Substitutions in a minibinder against a Bacillales CheW-like domain-containing protein

Target, the CheW-like domain-containing protein: MAKVIVFHAGKEEYALPVDTIVSIEKSEGINPIPHLPSFVLGVTKVRGELIPVFDLAEILYSSSLDRTDAFLIVVKSEIMTIGLLVKEAKEILEFSDAALTQVGLLAYGKADYFSGIINLEDRMLTQINPDRLVAGLKGITDIQTYVTEQEVQSN

Starting minibinder, 64 residues: NKQAEKIIKNLKTLIKRRIKLIKEIKKEGGSGEDTEKSIRDIYQIIRIQFLLLEILIEILENNQ

Computed backbone of the complex, before any changes:
């Protein structure tokens, strides 16, 4: 049995593997950064670490999330820890491997950040690979440099 | 495999529902900015669902 955190970006359900999650928090205290891509909402401090915050709906749909009652999912990735702004991050779902269809090999070049589809009787969730999501973001190197420079200034 | 066929069927159903929703919004809604944004947002969801559909069809073709 595998576990995911279920959340919304827009009206569709998405999932992240529980083992990639650092924390889930209510959205607050995001410090905006000028002149970065529209999906970059800013930076915030979580457990003493400065992380960038991204609007997942902007990444997926080119349409900003309504930030009212939004949740911040703090997610590990190979490049860096990030915050994803999403809706309804309230459910941990456990599922059997039989419910999962992996799409990683065939998603290359089309939707690189989708790793699978979890299909249940009344729900369909699209699983996201955070490593591939972060690696594919436009300007990720500049964002990483900015965050690193801000950490140095604070120390 | 049979799981991919089930997901394809579900995606087709969801896409049809989203297209119908766009038609209903156009029929009932005004011509304002909020209506146009709602239609654009639904269309982007449909775009993602078509991408997933394409991937799943390739899975079936490669496994037959």
């Amino acid at each position: 049995m595998a576990k995911v955190i279920v959340f919304h970006a827009g009206k569709e359900e998405y999932a992240l593997p529980v083992d990639t999650i650092v924390s889930i928090e209510k959205s607050e205290g995001i410090n905006p950064i000028p002149h970065l891509p529209s999906f970059v909402l800013g930076v915030t401090k979580v457990r003493g670490e400065l992380i960038p915050v991204f609007d997942l709906a902007e990444i997926l749909y080119s349409s900003s999330l309504d930030r009212t009652d939004a949740f911040l999912i703090v997610v590990k990735s190979e490049i860096m820890t990030i915050g994803l702004l999403v809706k309804e991050a309230k459910e941990i779902l456990e599922f059997s491997d039989a419910a999962l269809t992996q799409v990683g090999l065939l998603a290359y070049g089309k939707a690189d950040y989708f790793s699978g589809i979890i299909n249940l009787e009344d729900r369909m969730l699209t699983q996201i690979n955070p490593d591939r999501l972060v690696a594919g973001l436009k300007g990720i190197t500049d964002i990483q440099t900015y965050v690193t420079e801000q950490e140095v200034q604070s120390n | 495999n049979k799981q991919a066929e089930k997901i394809i069927k579900n995606l087709k159903t969801l896409i049809k529902r989203r297209i119908k929703l766009i038609k209903e919004i156009k029929k009932e809604g005004g011509s304002g900015e909020d209506t146009e944004k709602s239609i654009r947002d639904i269309y982007q969801i449909i775009r993602i669902q078509f991408l997933l559909l394409e991937i799943l069809i390739e899975i079936l073709e490669n496994n037959q």

The site on the target spans strands, helices and loops. It includes nonpolar and aromatic residues such as Leu60, Tyr61, Val103, Leu106, Phe114, Ile117 and Met124, and polar or charged ones such as Lys11, Glu12, Ser63, Lys110 and Asn119. All structures and binding effects described here are computed predictions, not measurements.

Each design alters the template, meaning the best binder so far, and every substitution lies in helix 1 or helix 2 of the binder. The first template is the starting sequence, which cannot be placed on the target with confidence.

Design 1 swaps in p.Ile48Ser, in helix 2, and is predicted to be a weaker binder. Serine replaces a branched hydrocarbon with a small polar group and favors helices less. Either change might matter, but neither version has a reliable pose from which to tell.

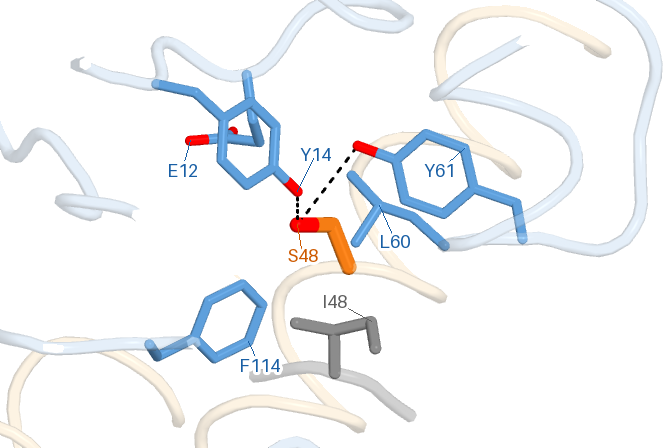
Binder p.Ile48Ser, with the old side chain in gray, the new one in orange, and target Glu12, Tyr14, Leu60, Tyr61 and Phe114 in blue. In every panel, a dashed line is a polar contact in that particular model; only those that persist from model to model count as bonds in the text.

For predicted binding, p.Ile59Val in design 2 is about neutral. It trims one carbon near the end of helix 2 and keeps the side chain branched and nonpolar. The binder's placement remains uncertain, and the template stays.

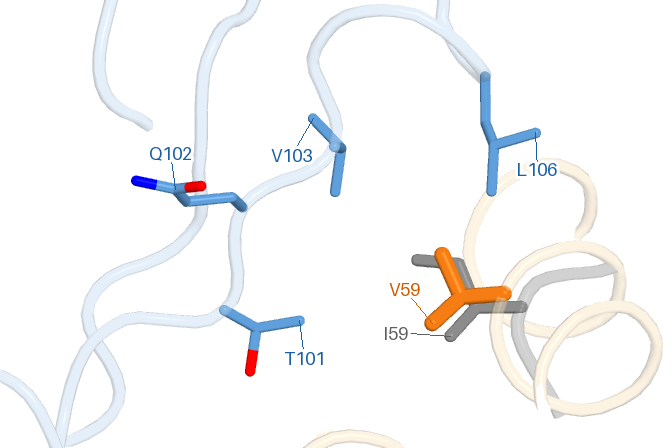
Binder p.Ile59Val with target Thr101, Gln102, Val103 and Leu106.

Design 3, carrying p.Gln44Leu and p.Glu58Gln, is classed by prediction as affinity-reducing. Helix 2 trades a polar amide for a hydrocarbon and loses a negative charge. With no dependable contacts to compare, the loss cannot be assigned to either change, and both are dropped.

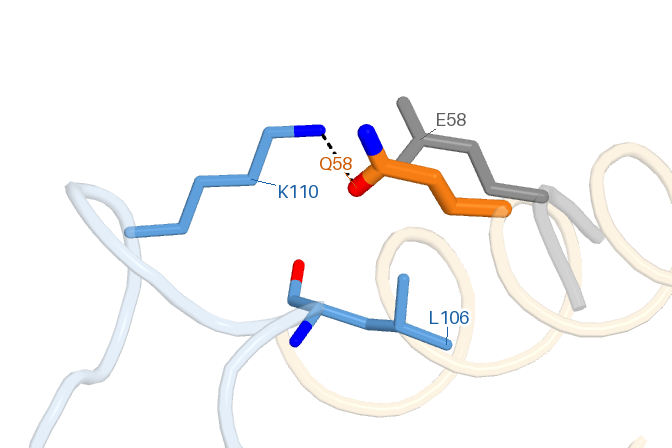
Binder p.Glu58Gln with target Leu106 and Lys110.

What p.Ile55Val and p.Ile59Tyr do together in design 4 is reduce predicted binding. One side chain shrinks while its neighbor a turn along helix 2 becomes a bulky aromatic. The pose is still unresolved and offers no explanation. Neither is kept.

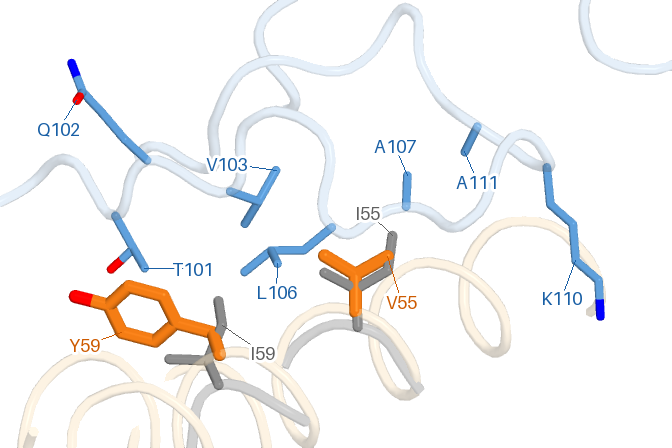
Binder p.Ile55Val and p.Ile59Tyr with target residues including Val103, Leu106, Ala107 and Lys110.

Swapping in p.Asp41Arg and p.Ile55Thr is expected to leave design 5 about as good a binder as the template. The pair reverses one charge on helix 2 and makes a nonpolar position more polar, without settling the binder into place. The starting sequence remains the template.

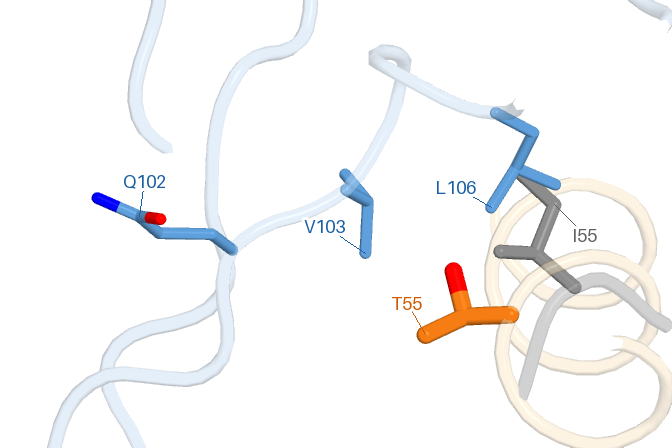
Binder p.Ile55Thr, with the old binder laid onto the new pose, and target Gln102, Val103 and Leu106.

For predicted binding, p.Leu14Arg in design 6 is beneficial. The binder now takes a confident pose, in which Arg14 on helix 1 forms a salt bridge with target Glu12 and rests against target Met124. Leucine offers only nonpolar surface, whereas arginine ends its long stem with a positive charge, which probably helps fix the binder's orientation. This becomes the template.

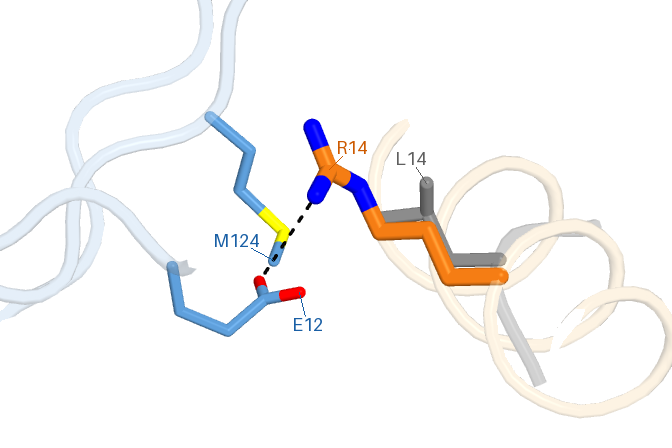
Binder p.Leu14Arg with target Glu12 and Met124.

Design 7, with p.Ile45Leu and p.Glu58Ala in helix 2, is predicted to be affinity-reducing. In the template, binder Ile45 lies against target Gly10, Glu12 and Tyr61, while binder Glu58 touches target Leu106 and forms a salt bridge with target Lys110. After the change the pose is no longer reliable. Altered branching at 45, the truncation at 58, or both could be responsible, and neither is kept.

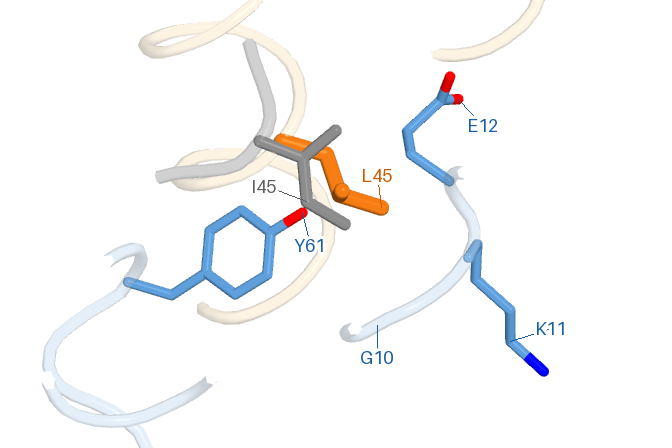
Binder p.Ile45Leu with target Gly10, Lys11, Glu12 and Tyr61.

In design 8, p.Arg14Lys and p.Gln44Asn basically leave predicted binding as it was. Binder Lys14 keeps the salt bridge to target Glu12 and the contact with target Met124, suggesting that either long, positive side chain can serve. Binder Asn44 adds a hydrogen bond to the backbone of target Tyr61. Elsewhere, binder Lys37 loses its hydrogen bond to target Ser63, and binder Ile45 its contact with target Glu12. The template is unchanged.

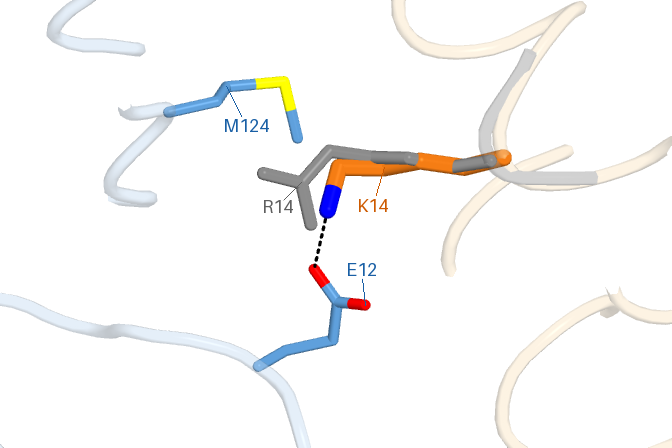
Binder p.Arg14Lys with target Glu12 and Met124.

Swapping in p.Gln44Asn alone is predicted to leave design 9 a roughly equal binder. Both amides sit against target Tyr61, and the shorter asparagine also hydrogen-bonds to its backbone, while binder Arg18 gains packing with target Glu12. A new hydrogen bond may do little more than replace one to water. The template keeps Gln44.

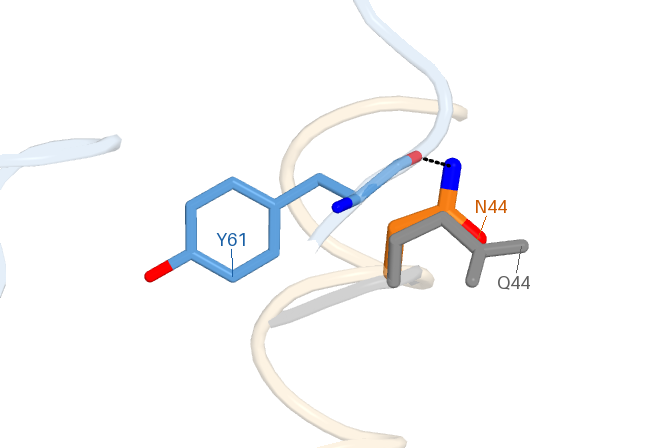
Binder p.Gln44Asn with target Tyr61.

For predicted binding, the pairing of p.Leu11Asn and p.Gln44Arg in design 10 is severely detrimental. Binder Leu11 in the template meets target Met124 and binder Gln44 meets target Tyr61, but the variant has no trustworthy placement. A polar amide is a poor partner for methionine, and arginine adds bulk and charge beside the tyrosine. The two effects cannot be separated, and both substitutions are discarded.

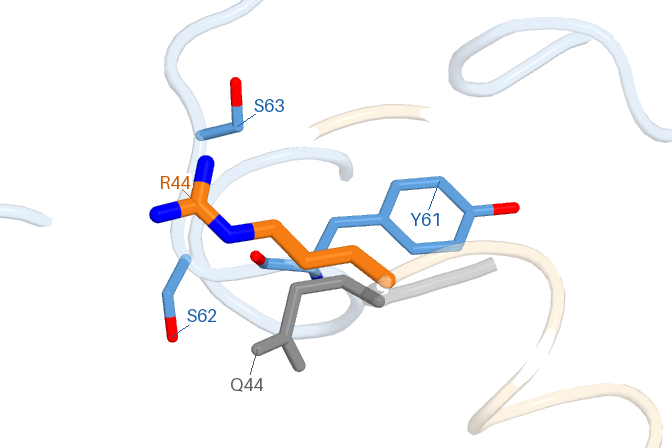
Binder p.Gln44Arg with target Tyr61, Ser62 and Ser63.

Design 11, with p.Glu58Gln alone, has a computed classification of affinity-neutral. Glutamine preserves the contact with target Leu106 but gives up the salt bridge to target Lys110, so that charge pair appears to contribute little. Glu58 stays in the template.

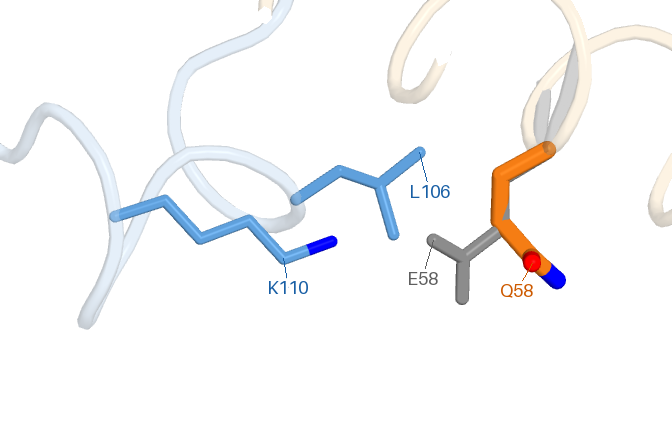
Binder p.Glu58Gln with target Leu106 and Lys110.

What p.Asp41Glu does in design 12 is boost predicted binding. On helix 2, binder Asp41 hydrogen-bonds to target Ser63, whereas Glu41 lies against target Tyr61 and Ser63. The extra methylene adds reach at the same charge. That packing seems to outweigh the loss of the hydrogen bonds from binder Asp41 and Lys37 to the serine. This is the new template.

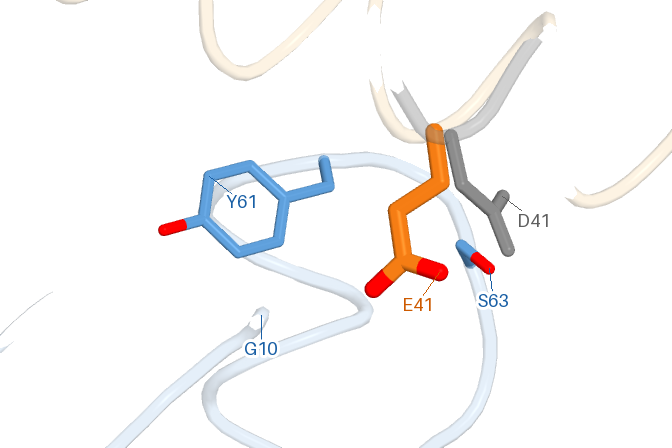
Binder p.Asp41Glu with target Gly10, Tyr61 and Ser63.

Swapping in p.Gln49Arg, in helix 2, is expected to make design 13 a weaker binder. A hydrogen bond to target Glu12 becomes a salt bridge, and binder Asn10 gains contact with target Met124, so the contacts do not explain the loss. Binder Arg14 and Arg18 already pair with that glutamate, and another arginine may crowd positive charge around it. Gln49 is retained.

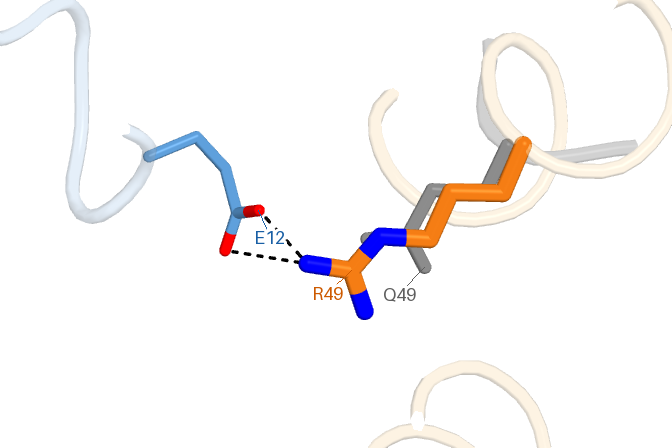
Binder p.Gln49Arg with target Glu12.

For modelled binding, p.Leu11Phe in design 14 is detrimental. On helix 1, the ring keeps leucine's contact with target Met124 and also reaches target Ile117, while binder Asn10 again meets target Met124. These added contacts do not account for the result, though a rigid ring may fit the space less comfortably. The template keeps Leu11.

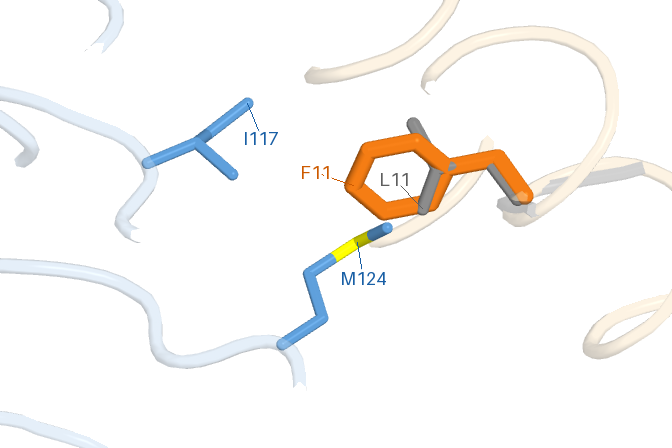
Binder p.Leu11Phe with target Ile117 and Met124.

Design 15, combining p.Ile48Val and p.Ile55Asn, is computed to be affinity-reducing. Binder Val48 still meets target Tyr61 and Phe114 but no longer target Leu60. Binder Asn55 still meets target Val103 and Leu106 but no longer target Ala107. Binder Ile45 and Ile59 also lose touch with target Glu12 and Leu106, respectively. Thinner packing along helix 2 and an amide in a nonpolar patch are both plausible causes. Neither substitution is carried forward.

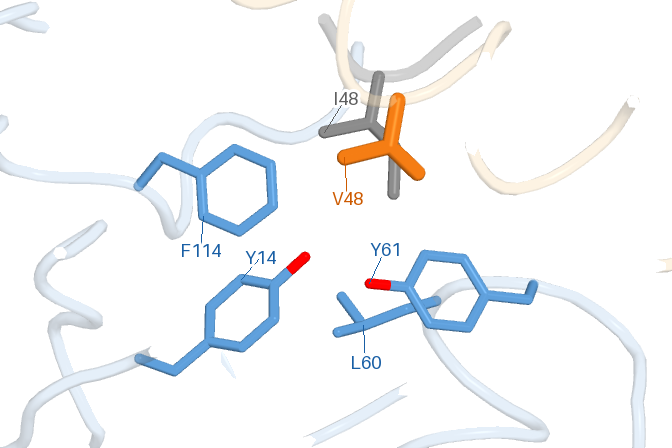
Binder p.Ile48Val with target Tyr14, Leu60, Tyr61 and Phe114.

What p.Arg18Tyr and p.Lys37Ala do in design 16 is strengthen predicted binding. On helix 1, the salt bridge from binder Arg18 to target Glu12 gives way to a tyrosine lying against target Lys11 and Glu12, with hydrogen bonds to the lysine's backbone and to the glutamate. Binder Leu21 and Ile45 also gain contact with target Lys11, and binder Glu41 hydrogen-bonds to target Ser63. In exchange, binder Ile45 leaves target Gly10, and binder Gln49 loses its bond to target Glu12. Binder position 37 makes no consistent contact before or after, which points toward the tyrosine, but no design separates the two. Both enter the template.

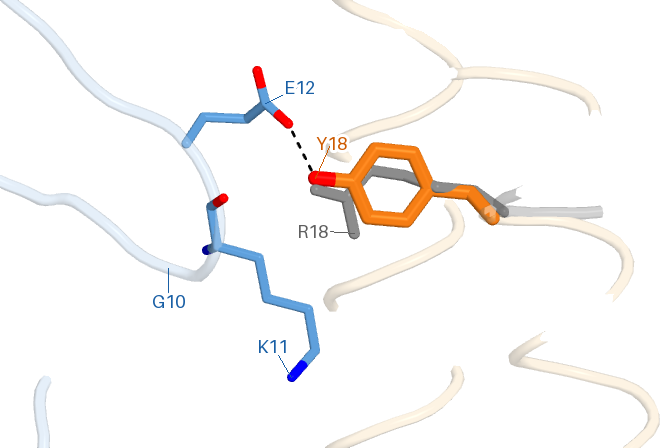
Binder p.Arg18Tyr with target Gly10, Lys11 and Glu12.

Swapping in p.Asn10Arg and p.Glu54Asp is predicted to make design 17 a stronger binder. On helix 1, Arg10 keeps asparagine's hydrogen bond to target Asn119, stretches along target Asn119 and Met124, and bonds to the backbone of target Leu120. Binder Ile7 now meets target Met124, while binder Arg14 trades packing against that methionine for a hydrogen bond to its backbone and packing against target Glu12. On helix 2, Glu54 rests against target Lys110, which the shorter Asp54 only grazes. Arginine's reach is a plausible explanation, though it is not tested alone. Both are carried forward.

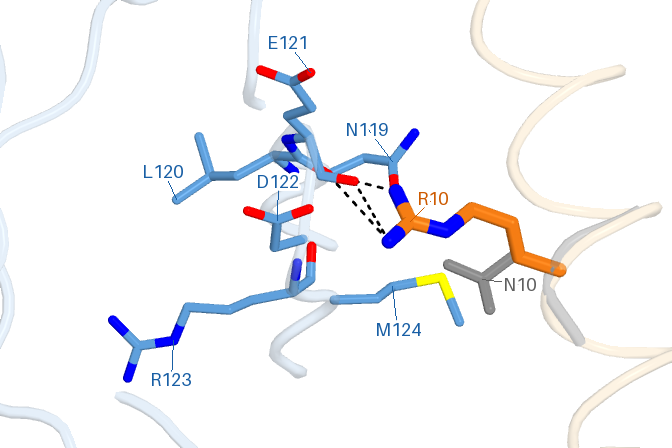
Binder p.Asn10Arg with target residues Asn119 through Met124.

For predicted binding, p.Leu51Glu in design 18 is about neutral. Both side chains reach from helix 2 to target Lys110, and glutamate also touches target Ala111, but no salt bridge appears. The position seems to tolerate a charge without profiting from it. The template keeps Leu51.

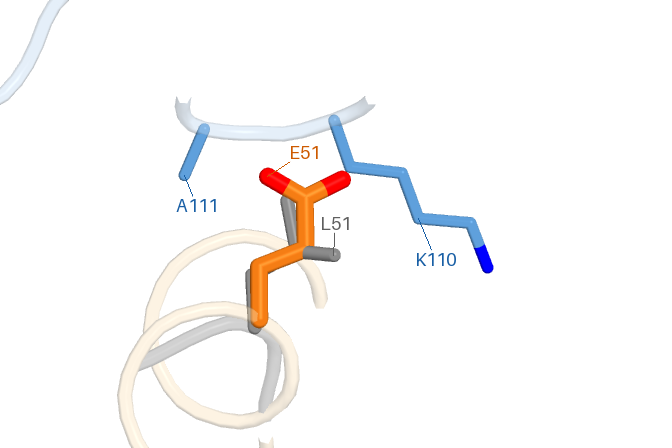
Binder p.Leu51Glu with target Lys110 and Ala111.

The best overall is design 17, which is predicted to bind far better than the starting sequence and has a confidently modelled interface. It carries p.Asn10Arg, p.Leu14Arg, p.Arg18Tyr, p.Lys37Ala, p.Asp41Glu and p.Glu54Asp.

Final minibinder: NKQAEKIIKRLKTRIKRYIKLIKEIKKEGGSGEDTEASIREIYQIIRIQFLLLDILIEILENNQ

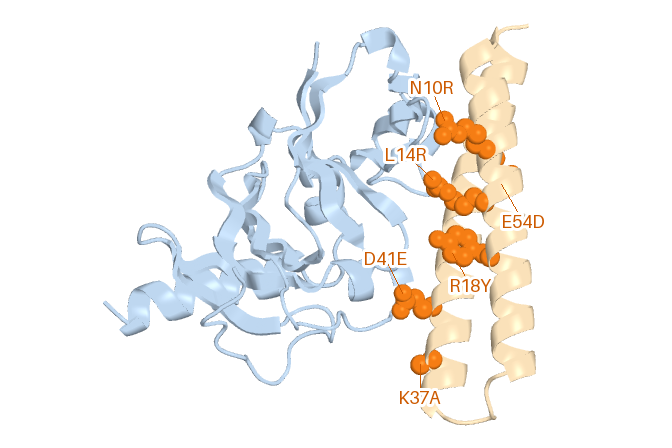
The whole final complex, with the target in pale blue, the binder in pale orange and side chains that differ from the start as orange spheres.

On binder helix 1, the predictions favor a long, positive side chain at 14 to pair with target Glu12, and aliphatic residues at 7 and 11 against target Met124. They also favor the designs with arginine at 10, reaching target Asn119 and Leu120, and tyrosine at 18, covering target Lys11 and Glu12, although each arrives with a second substitution.

On binder helix 2, they favor glutamate over aspartate at 41, beside target Tyr61 and Ser63, and a face of full-sized aliphatic residues. Binder Ile45 and Ile48 meet target Tyr61, binder Leu52 and Leu56 meet target Ile117, and binder Ile55 and Ile59 meet target Leu106. There is latitude at binder positions 44 (glutamine or asparagine), 51 (leucine or glutamate) and 58 (glutamate or glutamine). The predictions argue against phenylalanine at 11, arginine at 49 and, on the evidence of paired substitutions, smaller or polar replacements among binder Leu11, Ile48 and Ile55.